Substitutions in a minibinder against macaque non-secretory ribonuclease

The target is non-secretory ribonuclease from Macaca fascicularis.

Target sequence: KPGQFTWAQWFEIQHINMTSGQCTNAMQVINNYQRRCKNQNTFLLTTFADVVHVCGNPSMPCPSNTSLNNCHHSGVQVPLIHCNLTTPSRRISNCRYTQTTANKYYIVACNNSDPVRDPPQYPVVPVHLDRII

Starting minibinder sequence: DDEDEEDIKEAEKMYKNSQIRNKVIEKYPKEYYAKLSQVLFEIVEKIGYNLSEEEVEKLYKEKIKEFLKKQQ

Predicted structure:
């Protein structure tokens, strides 16, 4: 996570604020901030507010690490775009991706927001996209 | 050269435009978010990132109105 962002801001950049309908272009933003080409990434075609609402669903163990119990199931399927790296490169601008679309459930990990840097209207925010199912 | 100032500045403009897109879309029922996102992605490909945030917001609102009119 780049240090200038909160975990919620970084979640929003990676998974909500898709900047182009083409993965090769949209991934440039993420890759330039993190200084490497991410191998795969999922963009949820929904809003940050909608994912914040999912944080209010019943808590469950996180599939990626069952010792963590701060995960929440979306309860509904959402349209999404998977970006998969096909042409890796040391130059970020040369990395190329394919995209696939799907309609799936998701599981997010949620934490308390940053009281200084995060918007005050959301006391609990998404911080990690744990699973697509 | 991977982190030169020009690439970061372009990434910031792309990110700001996506925030405007999401702000405009969230006023509609969530059933429309995927379709509206796809509609607005078409504008991004045409206008690039040279417009002001106010101009981008106006164009997004106009495009959504056109799309919804066609759905009637």

All structures and effects described here come from comparing computed predictions, and none is measured.

1. The first mutant combines Y15L and R21K in helix 1 of the binder. The starting design cannot be placed reliably on the target, so the contacts of Tyr15 and Arg21 are unknown. The model suggests that the pair leaves affinity far higher than before, and this mutant becomes the parent. Leu15 rests against target Ile13 and Tyr33, while Lys21 only grazes target Met18. Leucine plausibly suits this hydrophobic patch, although this comparison cannot separate the two substitutions.

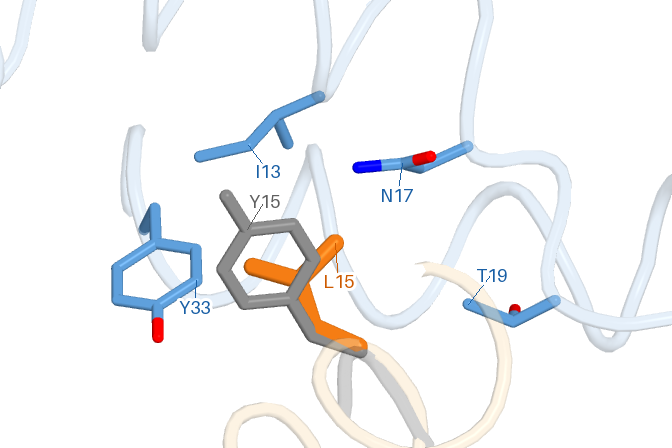
Y15L is shown near target Ile13, Asn17, Thr19 and Tyr33, with the old side chain gray, the new one orange and target residues blue. These views use one predicted model apiece and draw its polar contacts as dashes; the text follows the consensus of the predictions, so the two can differ.

2. L15Y restores tyrosine in place of the leucine that contacts target Ile13 and Tyr33. Its predicted effect is to weaken binding greatly, and the parent is kept. Tyr15 meets target Ile13 and Asn17 but not Tyr33, and binder Ile8 and Ala11 lose their packing, despite new contacts elsewhere. Because Lys21 remains, this mutant isolates the importance of Leu15. The larger ring probably prevents helix 1 from seating in the same way.

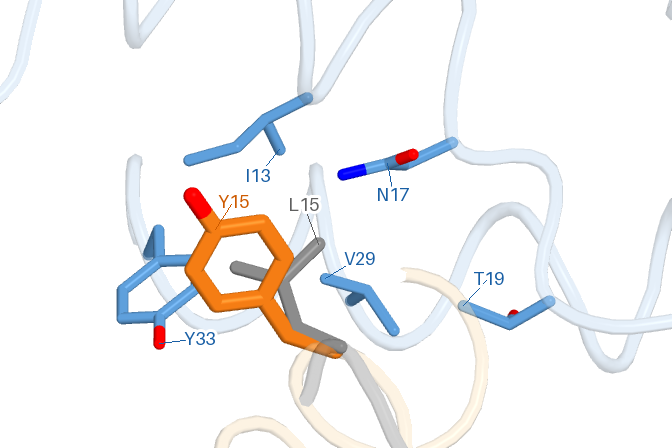
L15Y is shown with target Ile13, Asn17, Thr19, Val29 and Tyr33.

3. V44Y replaces a helix 2 valine that lightly brushes target Thr19. The mutant is expected to bind far less avidly than the parent and is discarded. It has no dependable position on the target, so contacts cannot explain the loss, though there may be too little room for an aromatic ring.

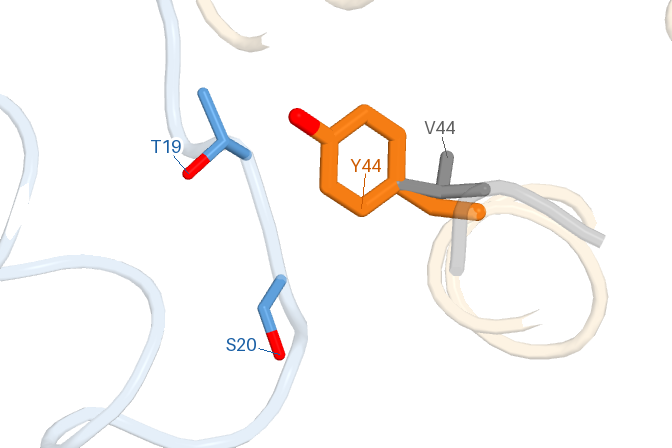
V44Y is shown beside target Thr19 and Ser20.

4. L15N and N22H alter helix 1, where Leu15 lies against target Ile13 and Tyr33 and Asn22 hydrogen-bonds to target Asn17. The result is a predicted loss of affinity, and neither is retained. Asn15 now hydrogen-bonds to target Asn17, while His22 contacts target Ile16 and Asn17 and bonds to the Ile16 backbone. Binder Ile8 leaves target Asn32 and Tyr33. The new polar contacts seem not to repay the lost hydrophobic packing, but either substitution could be responsible.

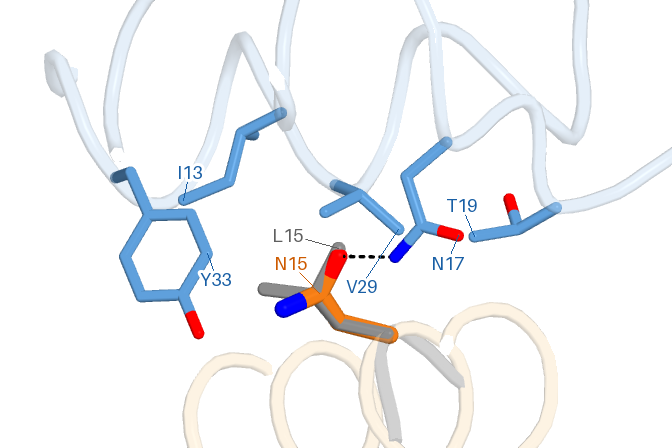
L15N is shown among target Ile13, Asn17, Thr19, Val29 and Tyr33.

5. L15T puts a smaller, polar side chain in place of the leucine touching target Ile13 and Tyr33. With it, the binder is predicted to underperform the parent, so leucine stays. Thr15 still touches target Ile13 and hydrogen-bonds to Tyr33, but binder Ile8 loses its packing, as does binder Ser18 against target Thr19. Together with the tyrosine and asparagine mutants, this suggests that position 15 needs a nonpolar side chain of intermediate size.

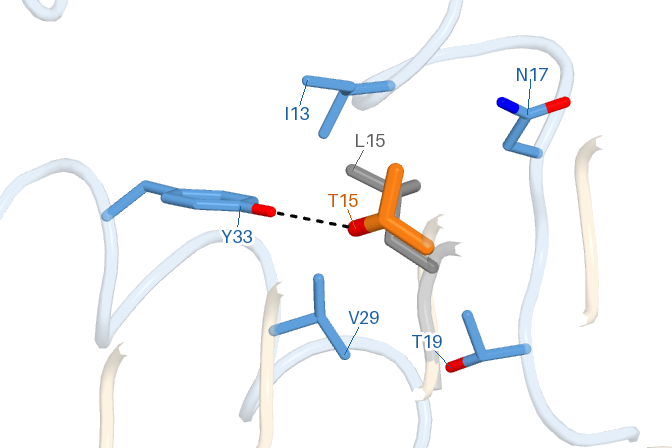
L15T is shown with target Ile13, Asn17, Thr19, Val29 and Tyr33.

6. K30N and F41S change helix 2, where Lys30 forms a salt bridge with target Asp50 and Phe41 covers target Met18, Ser20 and Gly21. The pair is computed to be strongly unfavorable for binding and is dropped. No reliable complex emerges. Removing the charge, the broad aromatic surface or both could plausibly leave this helix unanchored.

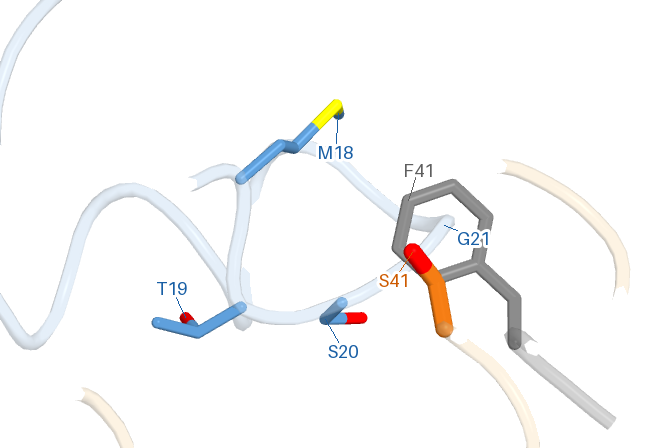
F41S is shown against target Met18, Thr19, Ser20 and Gly21.

7. D7E lengthens a helix 1 residue that just reaches target Asn32, and Y32L replaces a helix 2 tyrosine with no persistent target contact. The model suggests that they leave affinity slightly higher than before, and both pass into the new parent. Glu7 remains at the fringe of target Asn32, and binder Leu32 makes no lasting contact. The contacts do not explain this small gain.

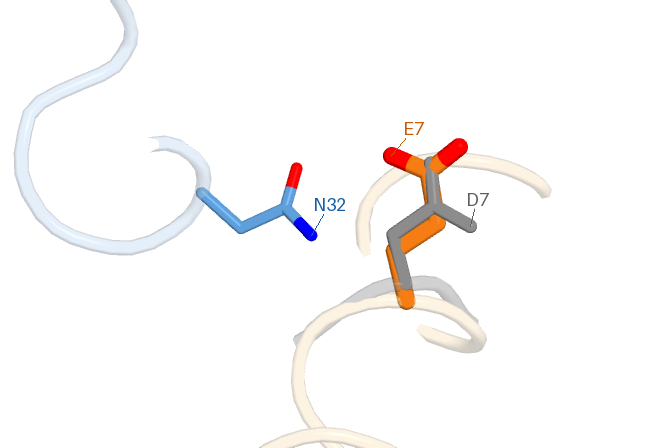
D7E is shown next to target Asn32.

8. E45D shortens an acidic helix 2 side chain that hydrogen-bonds to target Ser20. Its modelled effect is to strengthen binding, and the mutant becomes the parent. Asp45 keeps that bond and adds one to target Asn25. The shorter side chain may hold its carboxylate more readily between these two hydrogen-bond donors.

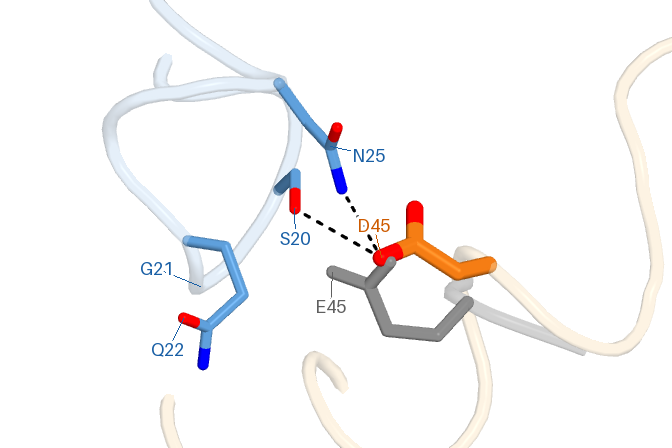
E45D is shown with target Ser20, Gly21, Gln22 and Asn25.

9. D45E replaces the aspartate bonded to target Ser20 and Asn25, while F67Y changes a helix 3 residue without stable target contacts. This mutant is expected to bind about as well as the parent, which is kept. Glu45 now bonds to both target residues, and Tyr67 stays out of steady contact. Either acid can evidently reach both partners, so the advantage of aspartate may depend on context, although an indirect contribution from F67Y cannot be excluded.

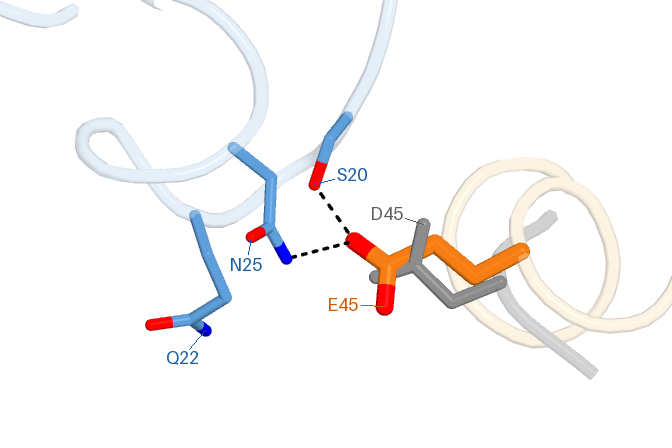
D45E is shown near target Ser20, Gln22 and Asn25.

10. D45Q puts a neutral amide in place of the carboxylate that bonds to target Ser20 and Asn25. A large loss of affinity is predicted, and Asp45 is retained. Gln45 makes neither bond and only skims target Thr19 and Ser20. Since the similarly sized glutamate can make both, the likely cause is the missing carboxylate, whose two oxygens are strong hydrogen-bond acceptors.

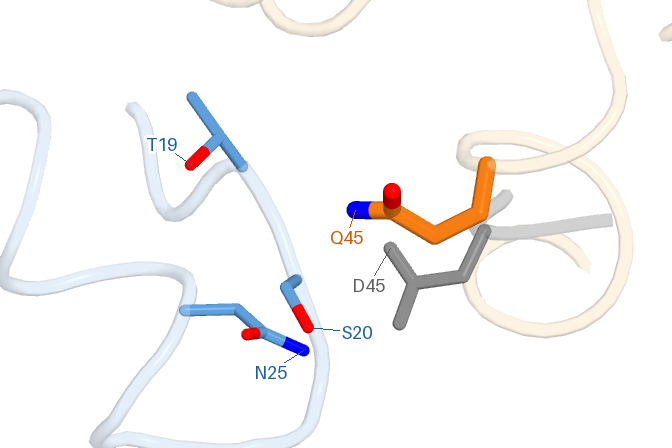
D45Q is shown beside target Thr19, Ser20 and Asn25.

11. E26T and F41S replace Glu26 of helix 1, which leans on target Thr47, and Phe41 of helix 2, which lies over target Met18, Ser20 and Gly21. With both in place, the binder is predicted to fall far short of the parent, and neither is kept. Its position on the target becomes uncertain. Both mutants containing F41S behave this way, which points toward the lost ring, although neither tests that substitution alone.

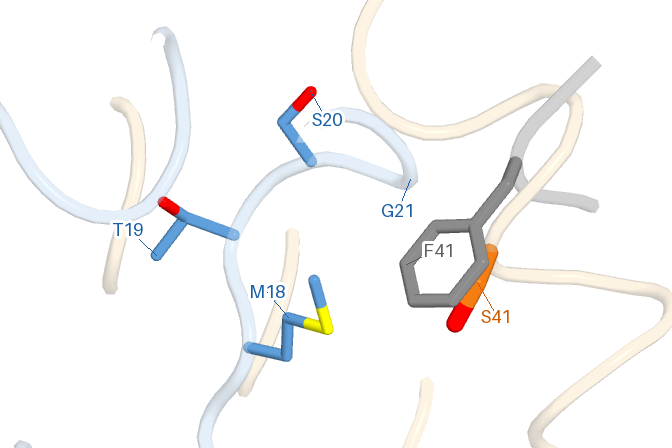
F41S is shown with target Met18, Thr19, Ser20 and Gly21.

12. I8M and K21I fall in helix 1, where Ile8 sits against target Asn32 and Tyr33 and Lys21 scarcely reaches target Met18. The pair is computed to be roughly neutral for binding, and the parent stands. Met8 keeps both contacts, whereas Ile21 has no consistent partner. Binder Glu3, Asp4 and Glu7 gain salt bridges to target Arg91, while some packing against target Val29 and Asn17 is lost. These changes may offset each other, and methionine appears an adequate hydrophobic replacement.

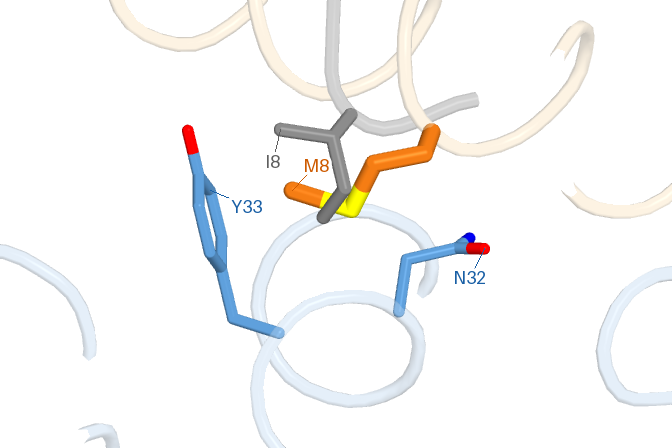
I8M is shown against target Asn32 and Tyr33.

13. E12M and S18H also alter helix 1. Glu12 has only marginal contact with target Tyr33, whereas Ser18 nestles against target Asn17 and Thr19 and hydrogen-bonds to the backbone of Met18. The model suggests that the pair leaves affinity far lower than before, so the parent is unchanged. The new contacts cannot be assigned with confidence. Histidine may be too bulky for the close approach that serine allows, but E12M could also contribute.

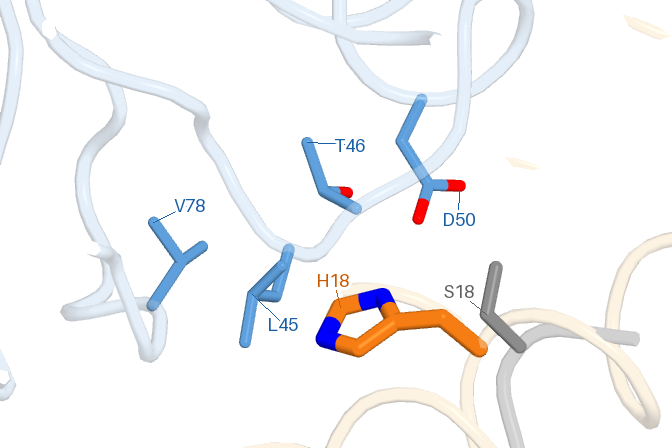
S18H is shown with target Leu45, Thr46, Asp50 and Val78, with the old binder superimposed on the new pose.

14. A11F enlarges a helix 1 alanine that touches target Val29, and F41H replaces the helix 2 ring covering target Met18, Ser20 and Gly21. Their predicted effect is to weaken binding greatly, and both are rejected. Phe11 contacts target Gln28, Val29 and Asn32, while His41 keeps target Met18 and Gly21 but misses Ser20. Binder Ile8 loses target Asn32 and Tyr33, binder Met14 loses target Val29, and contacts appear at target Thr47, Ala49 and His53. Bulk at position 11 may displace the binder, and the more polar histidine may pack less well, but these effects cannot be separated.

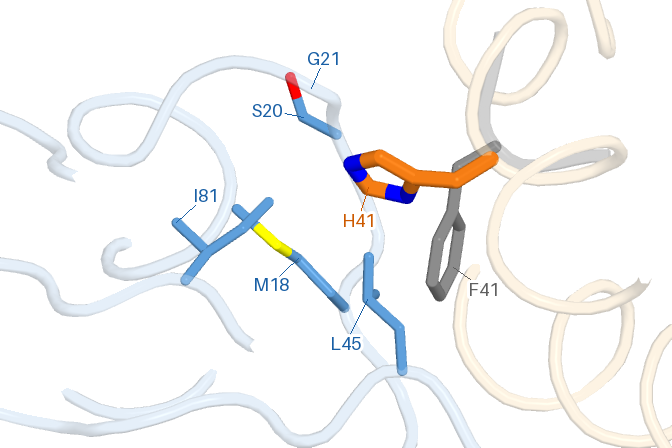
F41H is shown with target Met18, Ser20, Gly21, Leu45 and Ile81, with the old binder superimposed on the new pose.

The best design is mutant 8, which carries D7E, Y15L, R21K, Y32L and E45D. It is predicted to bind far better than the starting design, and its interface is modelled with moderate confidence.

Final sequence: DDEDEEEIKEAEKMLKNSQIKNKVIEKYPKELYAKLSQVLFEIVDKIGYNLSEEEVEKLYKEKIKEFLKKQQ

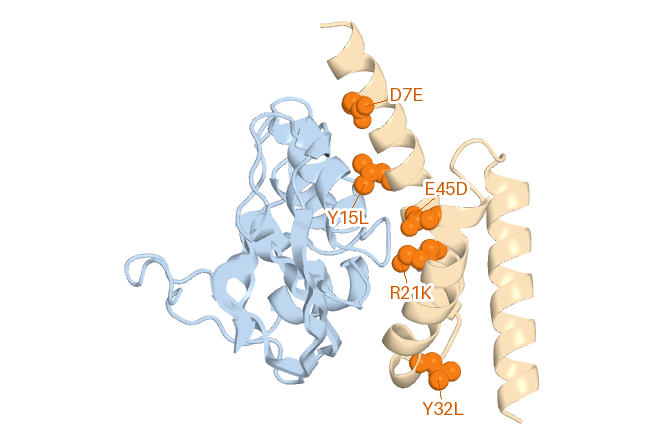
The final complex is shown with the target pale blue, the binder pale orange and the side chains that differ from the start as orange spheres.

On binder helix 1, the predictions favor a hydrophobic face of modest bulk against target Ile13, Val29, Asn32 and Tyr33. Leucine at position 15 has the clearest support, accompanied by isoleucine or methionine at 8, a small alanine at 11 and methionine at 14. Further along, the small polar Ser18 and Asn22 supply hydrogen bonds to the target's Met18 backbone and Asn17, respectively.

On helix 2, they favor a carboxylate at position 45, with some preference for aspartate, facing target Ser20 and Asn25. Phe41 over target Met18, Ser20 and Gly21, and Lys30 opposite target Asp50, also appear worth preserving, though that evidence comes from paired substitutions. The predictions disfavor tyrosine or small polar residues at binder position 15, tyrosine at 44 and glutamine at 45. Less certainly, they argue against added bulk at 11 or 18 and against serine or histidine at 41.